Q: The target is a MarR family transcriptional regulator from Sphingomonadales: MTQAAPNLDDLIANPEGPLAQFLCFSVYSTGLAFNRLYKPLLDRLGLTYLQYITLIALSRRDDQTVKELGEALFLESNTLTPLLKRLEASNLLTRRRDTADERVVRLALTAQGREVLREARCVPGEVLEATGMAVEELIALNDQLKVLRGNLQAGAR

The starting antibody Fv, numbered sequentially along each chain: VH: QVQLVQSGAEVKKPGSSVKVSCKASGDILENFAASWVRQAPGQGLEWMGGIRLSRGRTNYAPKFQDTVTITADKSTNTVYMEMRSLRSEDTAVYYCASLIILPSGSGILEPWGQGTLVTVSS VL: QSALTQPASVSGSPGQSITISCTGTSSDVGDRFHVSWYQQHPGKAPKLMIFDDDERESGVSNRFSGSKSGNTASLTISGLQVEDEADYYCSSFAIIKRSTVFGGGTKLTVL

Modelled complex:
């Protein structure tokens, strides 16, 4: 290959090269931008982003195990357990041992947890408007991100 | 907690126009969105269109696209629905309702205004 | 264009259970679209009862439940009470167009 400094066209042609690094950084920095956007919205409710997403996940499927929730949130149990303890202390969810297997912990939203989500109903619309993109563009992007994430997970194992 | 208060009942002649207001109060967000829904006597709910307050963007059901104009005054948090060329068939209760988009991508209407009766008669 | 189809009326006696159906196309009642249910008493604005197919709104009795299977959503009211007598509307929302579609409504009579 040439001794000249790489230009953008050469970098794009190499799927293992710097373009992959730009994509990784773009995904990472987009996540930071979302967190910055969510923070003032969720501070009014006394929630962190992970707490909010956890409550959303439980609202869609109650009585989940900690393992099932960890898989849904892409979190390990050592990260998830402190999060759940804080939510339980705030009376937003309950944790109980499964009657058939005491090693299994099941989770349910409380009435207070559901009320916090009702108060948070404006959050998705605010975030949607802040993207500045057409809804069909956002749907297509999200579908591609799900495929990418699935491929990355399969490749890691 | 948003409250929606609509303007009072109106009696109109065929061929005239009416402008119904819907004032939002309480904890109003930048992206507040409203829908207009009408209900003729003894009939079902019929979605007319909506507006997003932040940018004034509107969308209309095809049936109302040529006769209805939805506007907003962001400084007063008030949404307006104007219907032109009124006919007797336009006699109905006109509701505004807040549109909330949920994480699922669904949209719900909550809360609703109290409704505004528009009577079109000669 | 498709509309959501509901029975015009249903009736039941106090204490019974009744179910109101709402049938549409896959674009109205499909995997990416969720159904809501509204209750309307005479002279009053509609009230949200069920959202996201089966989620109960705050303050709504647990006698009200929702479900969806294929292109049909259902509202079930158990332990029927006289005050449940009202009109019930299903609706769906198309997020791309930000448009709402209502079913024709079902009058519930409690005898």
């Amino acid at each position: 290959m040439t001794q000249a400094a790489p230009n953008l066209d050469d970098l794009i042609a190499n799927p293992e090269g710097p373009l992959a690094q730009f994509l990784c950084f773009s995904v990472y920095s987009t996540g930071l931008a979302f967190n910055r956007l969510y923070k003032p919205l969720l501070d009014r409710l006394g929630l962190t982003y992970l707490q909010y997403i956890t409550l959303i996940a439980l609202s869609r499927r109650d009585d989940q195990t900690v393992k099932e929730l960890g898989e849904a949130l892409f979190l390990e149990s050592n990260t998830l357990t402190p999060l759940l303890k804080r939510l339980e202390a705030s009376n937003l969810l309950t944790r109980r041992r499964d009657t058939a297997d005491e090693r299994v912990v099941r989770l349910a939203l409380t009435a207070q947890g559901r009320e916090v989500l009702r108060e948070a109903r404006c959050v998705p619309g605010e975030v949607l408007e802040a993207t500045g993109m057409a809804v069909e563009e956002l749907i297509a992007l999200n579908d591609q991100l799900k495929v990418l994430r699935g491929n990355l997970q399969a490749g890691a194992r | 907690q948003v409250q929606l208060v609509q303007s009072g009942a109106e009696v109109k002649k065929p061929g005239s126009s009416v402008k119904v207001s819907c004032k939002a109060s309480g904890d109003i967000l930048e992206n507040f969105a409203a829908s207009w829904v009408r209900q003729a006597p003894g009939q079902g709910l019929e979605w007319m269109g909506g507006i997003r307050l932040s940018r004034g963007r509107t969308n209309y059901a095809p049936k109302f696209q040529d006769t209805v104009t939805i506007t907003a005054d962001k400084s007063t948090n008030t949404v307006y629905m104007e219907m032109r060329s009124l006919r007797s068939e336009d006699t109905a209760v006109y509701y505004c309702a807040s549109l909330i988009i949920l994480p699922s991508g669904s949209g719900i209407l909550e809360p609703w205004g109290q409704g505004t009766l528009v009577t079109v008669s000669s | 264009q498709s509309a959501l189809t509901q029975p015009a009326s249903v009736s039941g006696s106090p204490g019974q259970s009744i179910t109101i159906s709402c049938t549409g196309t896959s674009s109205d009642v499909g995997d990416r679209f969720h159904v809501s249910w509204y209750q309307q008493h005479p002279g009053k604005a509609p009230k949200l009862m069920i959202f996201d197919d089966d989620e109960r709104e705050s303050g709504v009795s647990n006698r009200f439940s929702g479900s969806k299977s294929g292109n049909t959503a259902s509202l079930t009211i158990s332990g029927l009470q006289v005050e449940d007598e009202a009109d019930y509307y299903c609706s769906s929302f198309a997020i791309i167009k930000r448009s709402t579609v209502f079913g024709g409504g079902t009058k519930l009579t409690v005898l």

A: Every structure and binding outcome here is a prediction from modeled complexes, not a measurement.

Q: What does I to A at position 95, in VL CDR3, do?

A: It is predicted to bind far worse. VL I95 rests against target V135, and with alanine no reliable pose emerges, suggesting that this hydrophobic contact needs a larger side chain.

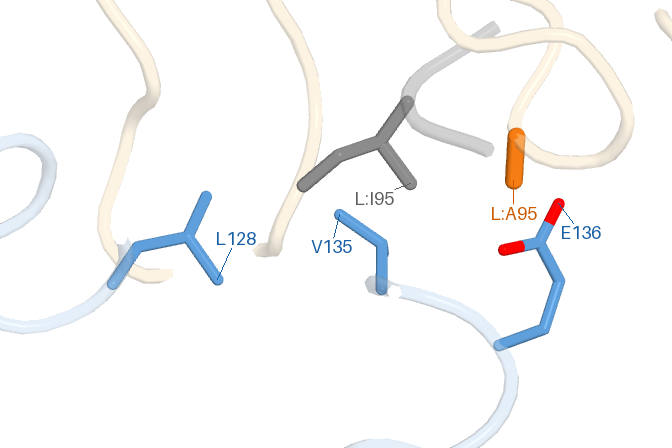
VL I to A at position 95 near target L128, V135 and E136, with the old side chain gray, the new orange and the target blue. Only one of the repeated predictions is pictured each time, with dashes for its possible hydrogen bonds; only those that persist from model to model count as bonds in the text.

Q: And E to V at position 30, in VH CDR1?

A: Predicted binding is about unchanged, so the start remains the running best. The glutamate only grazes target E126, and valine makes no lasting contact, though VH N31 gains a hydrogen bond to E126.

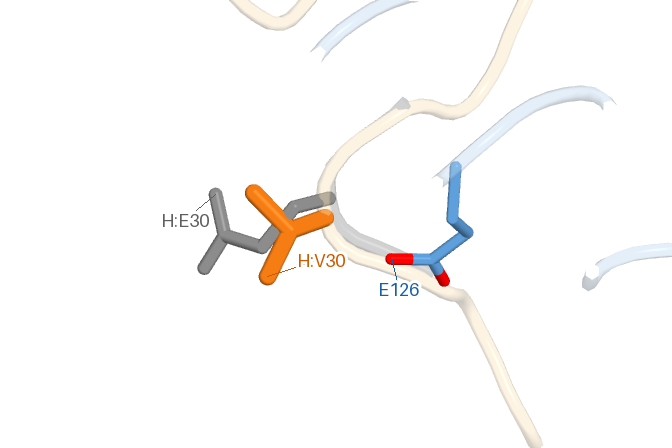
VH E to V at position 30, beside target E126.

Q: What about E to G at position 30 of VH?

A: This swap is computed to be favorable and becomes the running best. Glycine also just brushes target E126, but VH R52 moves its salt bridge from target E129 to E126 and lies against G125 and E129. Since valine also removes the charge without benefit, glycine's small size or flexibility may be what helps.

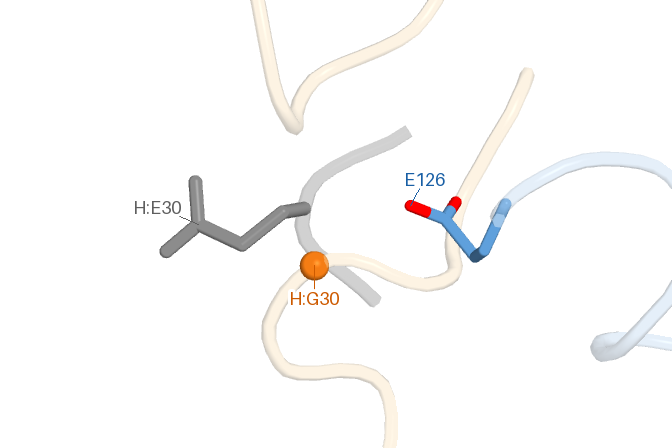
VH E to G at position 30, beside target E126.

Q: How does a candidate fare with N to I at position 31 and F to N at position 32 in VH CDR1, plus F to Q at position 51 in the VL framework?

A: It is predicted to bind worse. VH 31 loses its packing on target C122 and E126, while VH N32, previously uninvolved, meets E126 and hydrogen-bonds to the C122 backbone. VL Q51 turns a glancing contact with target R121 into a hydrogen bond. VH R52 switches back to target E129, and VH R57 loses its salt bridge there. No single swap can be blamed.

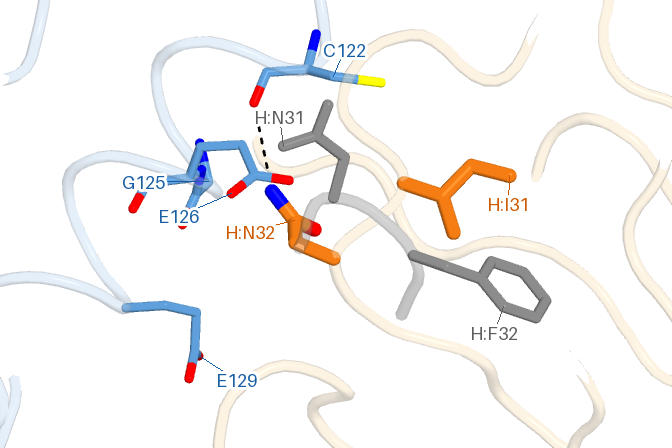
VH N to I at position 31 and F to N at position 32 near target C122, G125, E126 and E129, with the old binder laid onto the new pose.

Q: What happens with I to D at position 95 of VL?

A: The swap is computed to be strongly unfavorable. In the running best, isoleucine contacts target L128 and V135; aspartate leaves no dependable pose. Like alanine, it probably offers this greasy patch too little nonpolar surface.

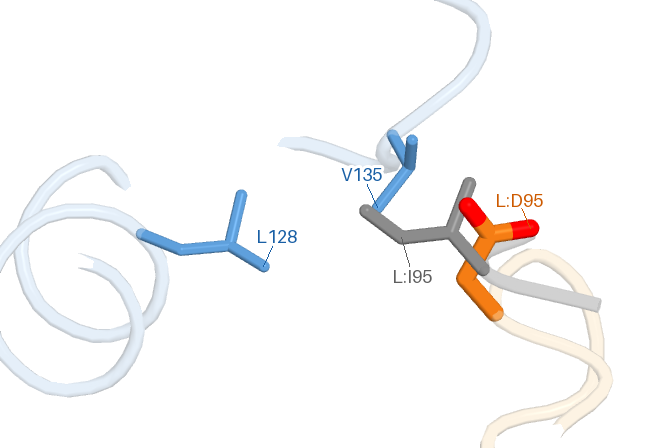
VL I to D at position 95, near target L128 and V135.

Q: And P to F at position 103, in VH CDR3?

A: This candidate is predicted to bind better and is carried forward. The ring keeps proline's contacts with target I56 and P124 and also reaches R60, plausibly filling the site more fully. Elsewhere some packing is lost, but VH N31 hydrogen-bonds to target E126 and VH R52 regains its salt bridge with E129.

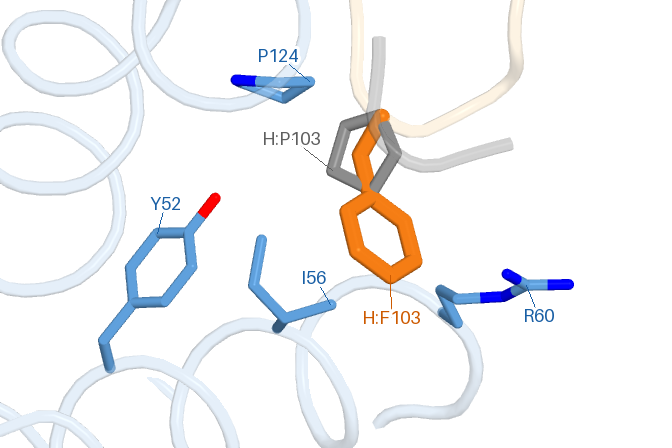
VH P to F at position 103, among target Y52, I56, R60 and P124.

Q: What of I to R at position 100, in the same loop?

A: Much worse binding is predicted. VH I100 lies against target R121 and C122, and arginine yields no trustworthy pose. A long, positive side chain may both crowd the site and repel R121.

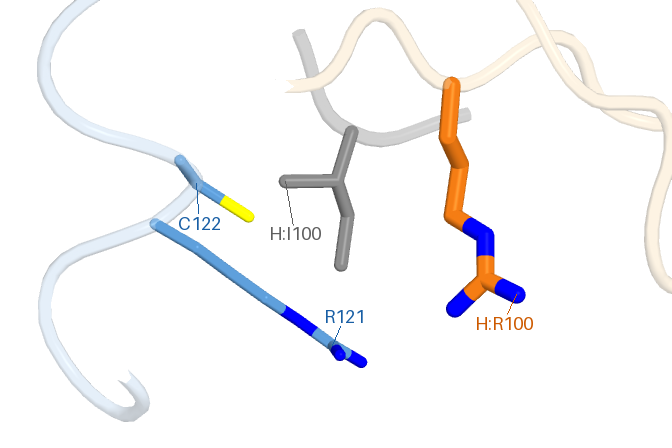
VH I to R at position 100, near target R121 and C122.

Q: How about R to L at position 98, in VL CDR3?

A: It is computed to be favorable, giving a new running best. Arginine packs against target L128 and pairs with E129, whereas leucine only skims L128. VH R55 gains contact with target G132, and VH I108 leaves R121. These contacts don't readily explain the gain.

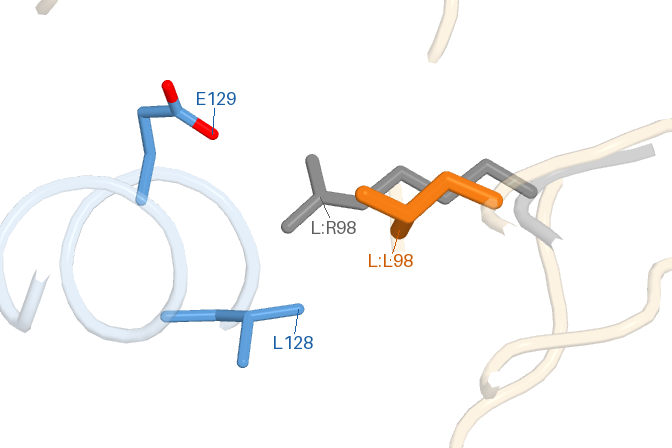
VL R to L at position 98, near target L128 and E129.

Q: And R to Y at position 57, in VH CDR2?

A: That candidate is predicted to bind worse. Arginine forms a salt bridge with target E129 and covers G132, while tyrosine hardly reaches E129. A new hydrogen bond from VH S54 to E129 apparently cannot replace the charge pair, and VH CDR1 loses contacts with target L41 and R44.

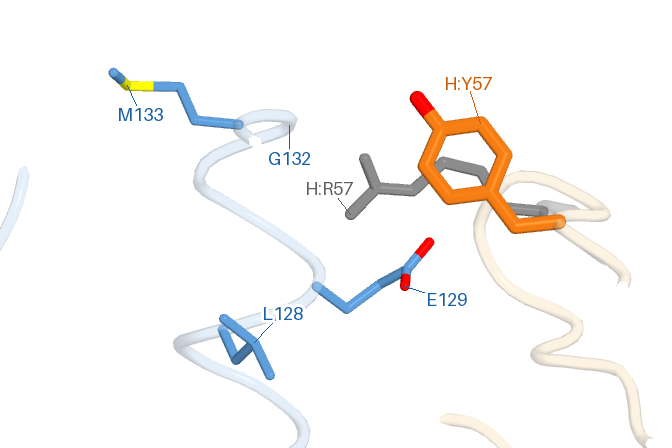
VH R to Y at position 57, near target L128, E129, G132 and M133.

Q: What does G to Q at position 30 of VH do?

A: The swap is computed to be unfavorable. Glycine sits lightly by target L41, R44 and E126. Glutamine hydrogen-bonds to R44, but VH D27 and I28 lose their bonds to that arginine, and VH L29 leaves L41. The added side chain seems to disrupt its neighbors.

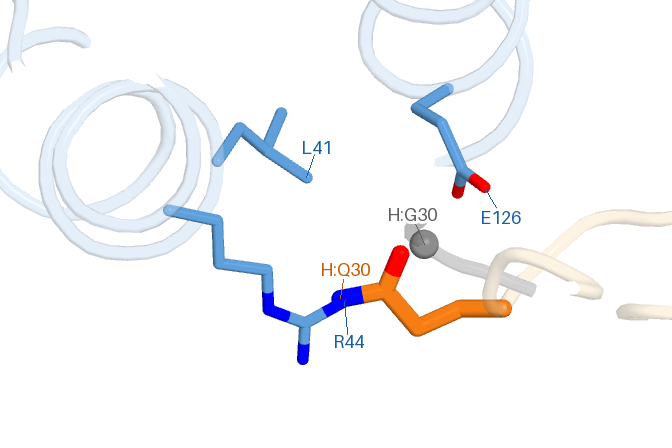
VH G to Q at position 30, near target L41, R44 and E126.

Q: What about D to N at position 27, S to V at position 54 and F to L at position 103, one in each VH CDR?

A: Together they are predicted to bind better, and all join the running best. VH N27 holds target R44 by a hydrogen bond instead of a salt bridge. Where serine touched target E129, VH V54 spreads across E126, E129 and A130. VH L103 keeps the ring's partners, and VH I101 gains target L128. Broader packing may help, but the credit cannot be divided.

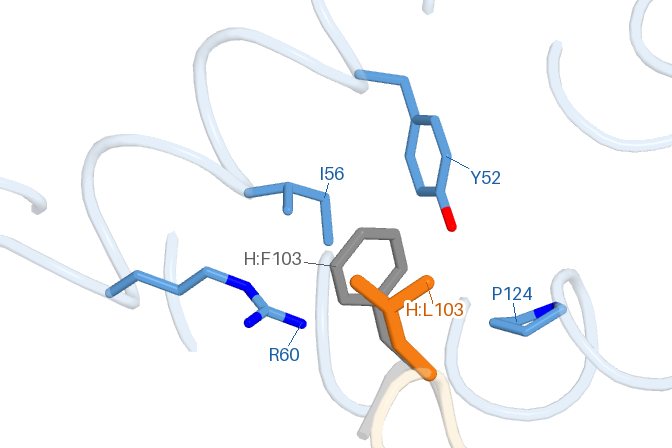
VH F to L at position 103, among target Y52, I56, R60 and P124.

Q: And I to K at position 96, in VL CDR3?

A: The prediction is essentially level, so isoleucine stays. Lysine keeps contact with target E136, without forming a salt bridge, and gives up V135. This position appears more tolerant than VL 95.

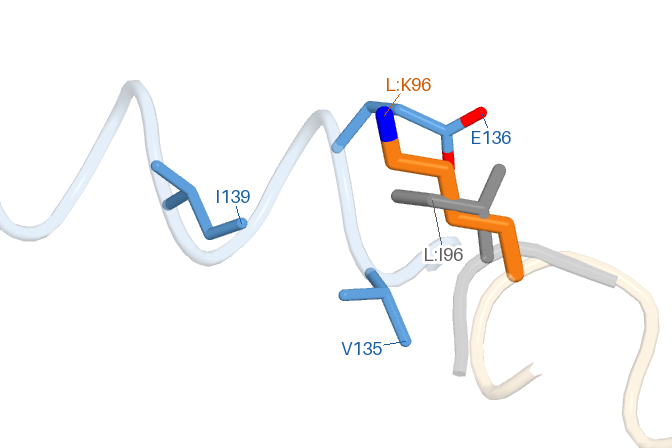
VL I to K at position 96, near target V135, E136 and I139.

Q: How does I to F at position 100 of VH fare?

A: It is predicted to bind worse. The ring still meets target R121 and C122, and VL gains contacts with R118, but VH N31 loses a hydrogen bond to target E126 and VH I101 its packing on G125. As with arginine, extra bulk may be the trouble.

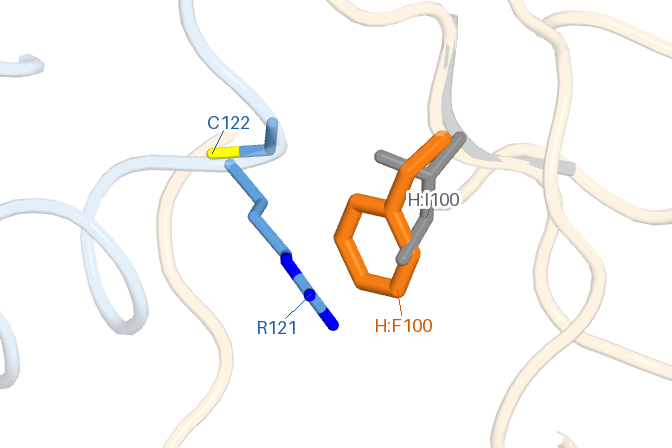
VH I to F at position 100, near target R121 and C122.

Q: What about R to N at position 57 of VH?

A: This is computed to be highly unfavorable. Asparagine keeps neither the salt bridge to target E129 nor the contact with G132, and the pose shifts. VH F32 moves onto target G125, L128 and E129, while VH I28 and L29 let go of R44. Taken with tyrosine, this suggests a need for a long, positive side chain.

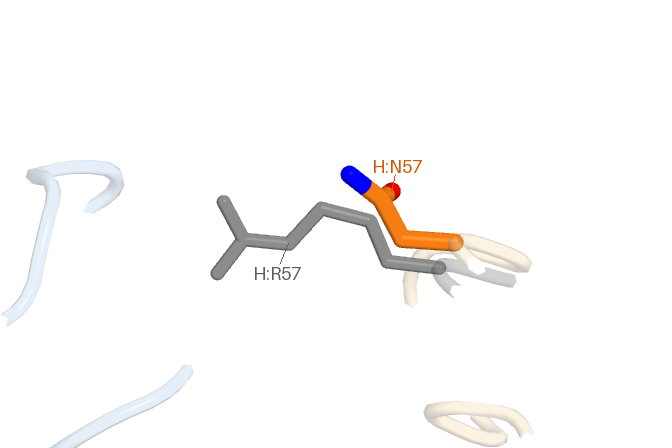
VH R to N at position 57, with the old binder laid onto the new pose and no target residue near enough to draw.

Q: And R to K at position 52, in VH CDR2?

A: The candidate is predicted to bind worse. Lysine still touches target E129, but the salt bridges from both VH 52 and VH R57 disappear, and VH V54 leaves target E126 and A130. Arginine's broad, hydrogen-bonding tip probably matters beyond its charge.

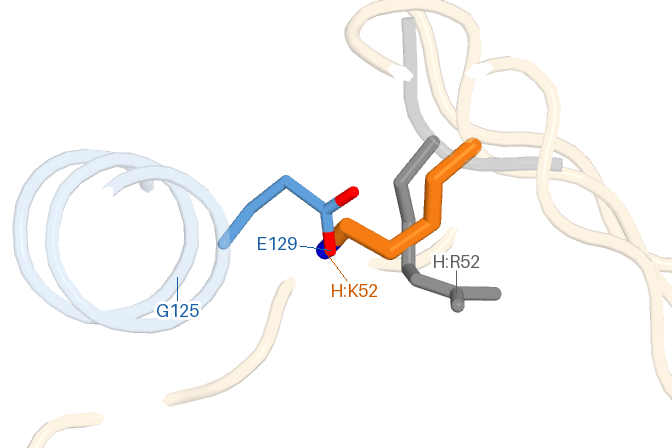
VH R to K at position 52, near target G125 and E129.

Q: What does I to L at position 28, in VH CDR1, change?

A: Predicted binding stays about the same, and the swap is not kept. Both residues hydrogen-bond to target R44 through their backbone, which likely makes the exact side chain less important.

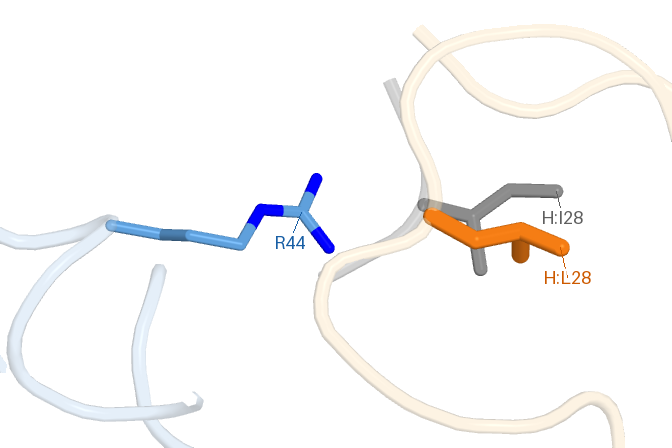
VH I to L at position 28, beside target R44.

Q: And R to S at position 55, in VH CDR2?

A: It is predicted to bind far worse. Arginine lies across target E129 and G132 and hydrogen-bonds to the A130 backbone. Serine bonds only to E129, and VH CDR1 loses contacts with target R44, L45 and C122. Arginine's reach may steady the wider interface.

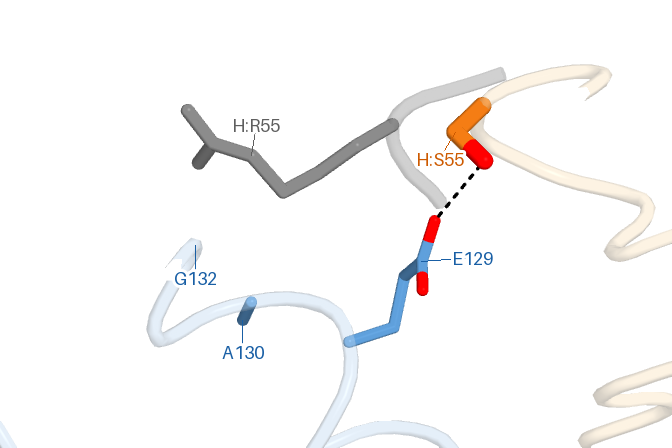
VH R to S at position 55, near target E129, A130 and G132.

Q: Which candidate is best overall?

A: The one with VH N27, G30, V54 and L103 and VL L98. It is predicted to bind far better than the start, with a confidently modeled interface.

Its sequence: VH: QVQLVQSGAEVKKPGSSVKVSCKASGNILGNFAASWVRQAPGQGLEWMGGIRLVRGRTNYAPKFQDTVTITADKSTNTVYMEMRSLRSEDTAVYYCASLIILLSGSGILEPWGQGTLVTVSS VL: QSALTQPASVSGSPGQSITISCTGTSSDVGDRFHVSWYQQHPGKAPKLMIFDDDERESGVSNRFSGSKSGNTASLTISGLQVEDEADYYCSSFAIIKLSTVFGGGTKLTVL

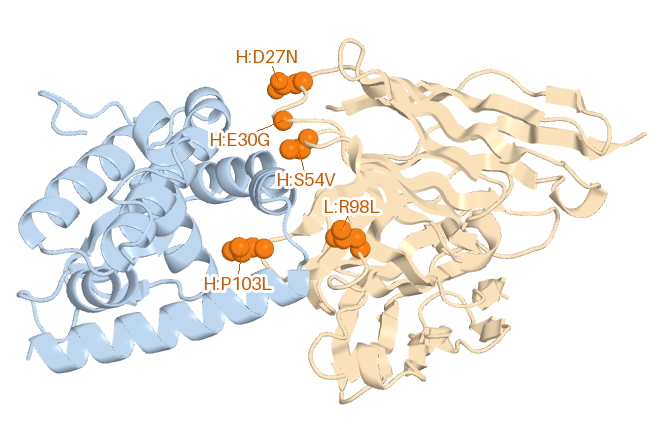
The whole final complex, with the target pale blue, the binder pale orange and side chains that differ from the start as orange spheres.

Q: What does this target want from a binder?

A: The predictions favor arginines at VH 52, 55 and 57, gathered around target E129 and G132. They favor isoleucine at VL 95 against target V135 and at VH 100 against R121 and C122, and a sizable hydrophobic residue at VH 103 reaching target I56, R60 and P124. Glycine suits VH 30, in a loop that holds target R44 through VH 27 and 28, packs through VH L29 and bonds to E126 through VH N31. Leucine is preferred to arginine at VL 98.

The predictions disfavor replacing those VH arginines, even with lysine at 52, shrinking or charging VL 95, and enlarging VH 100. They also disfavor gaining a hydrogen bond at the expense of neighboring contacts, as glutamine does at VH 30.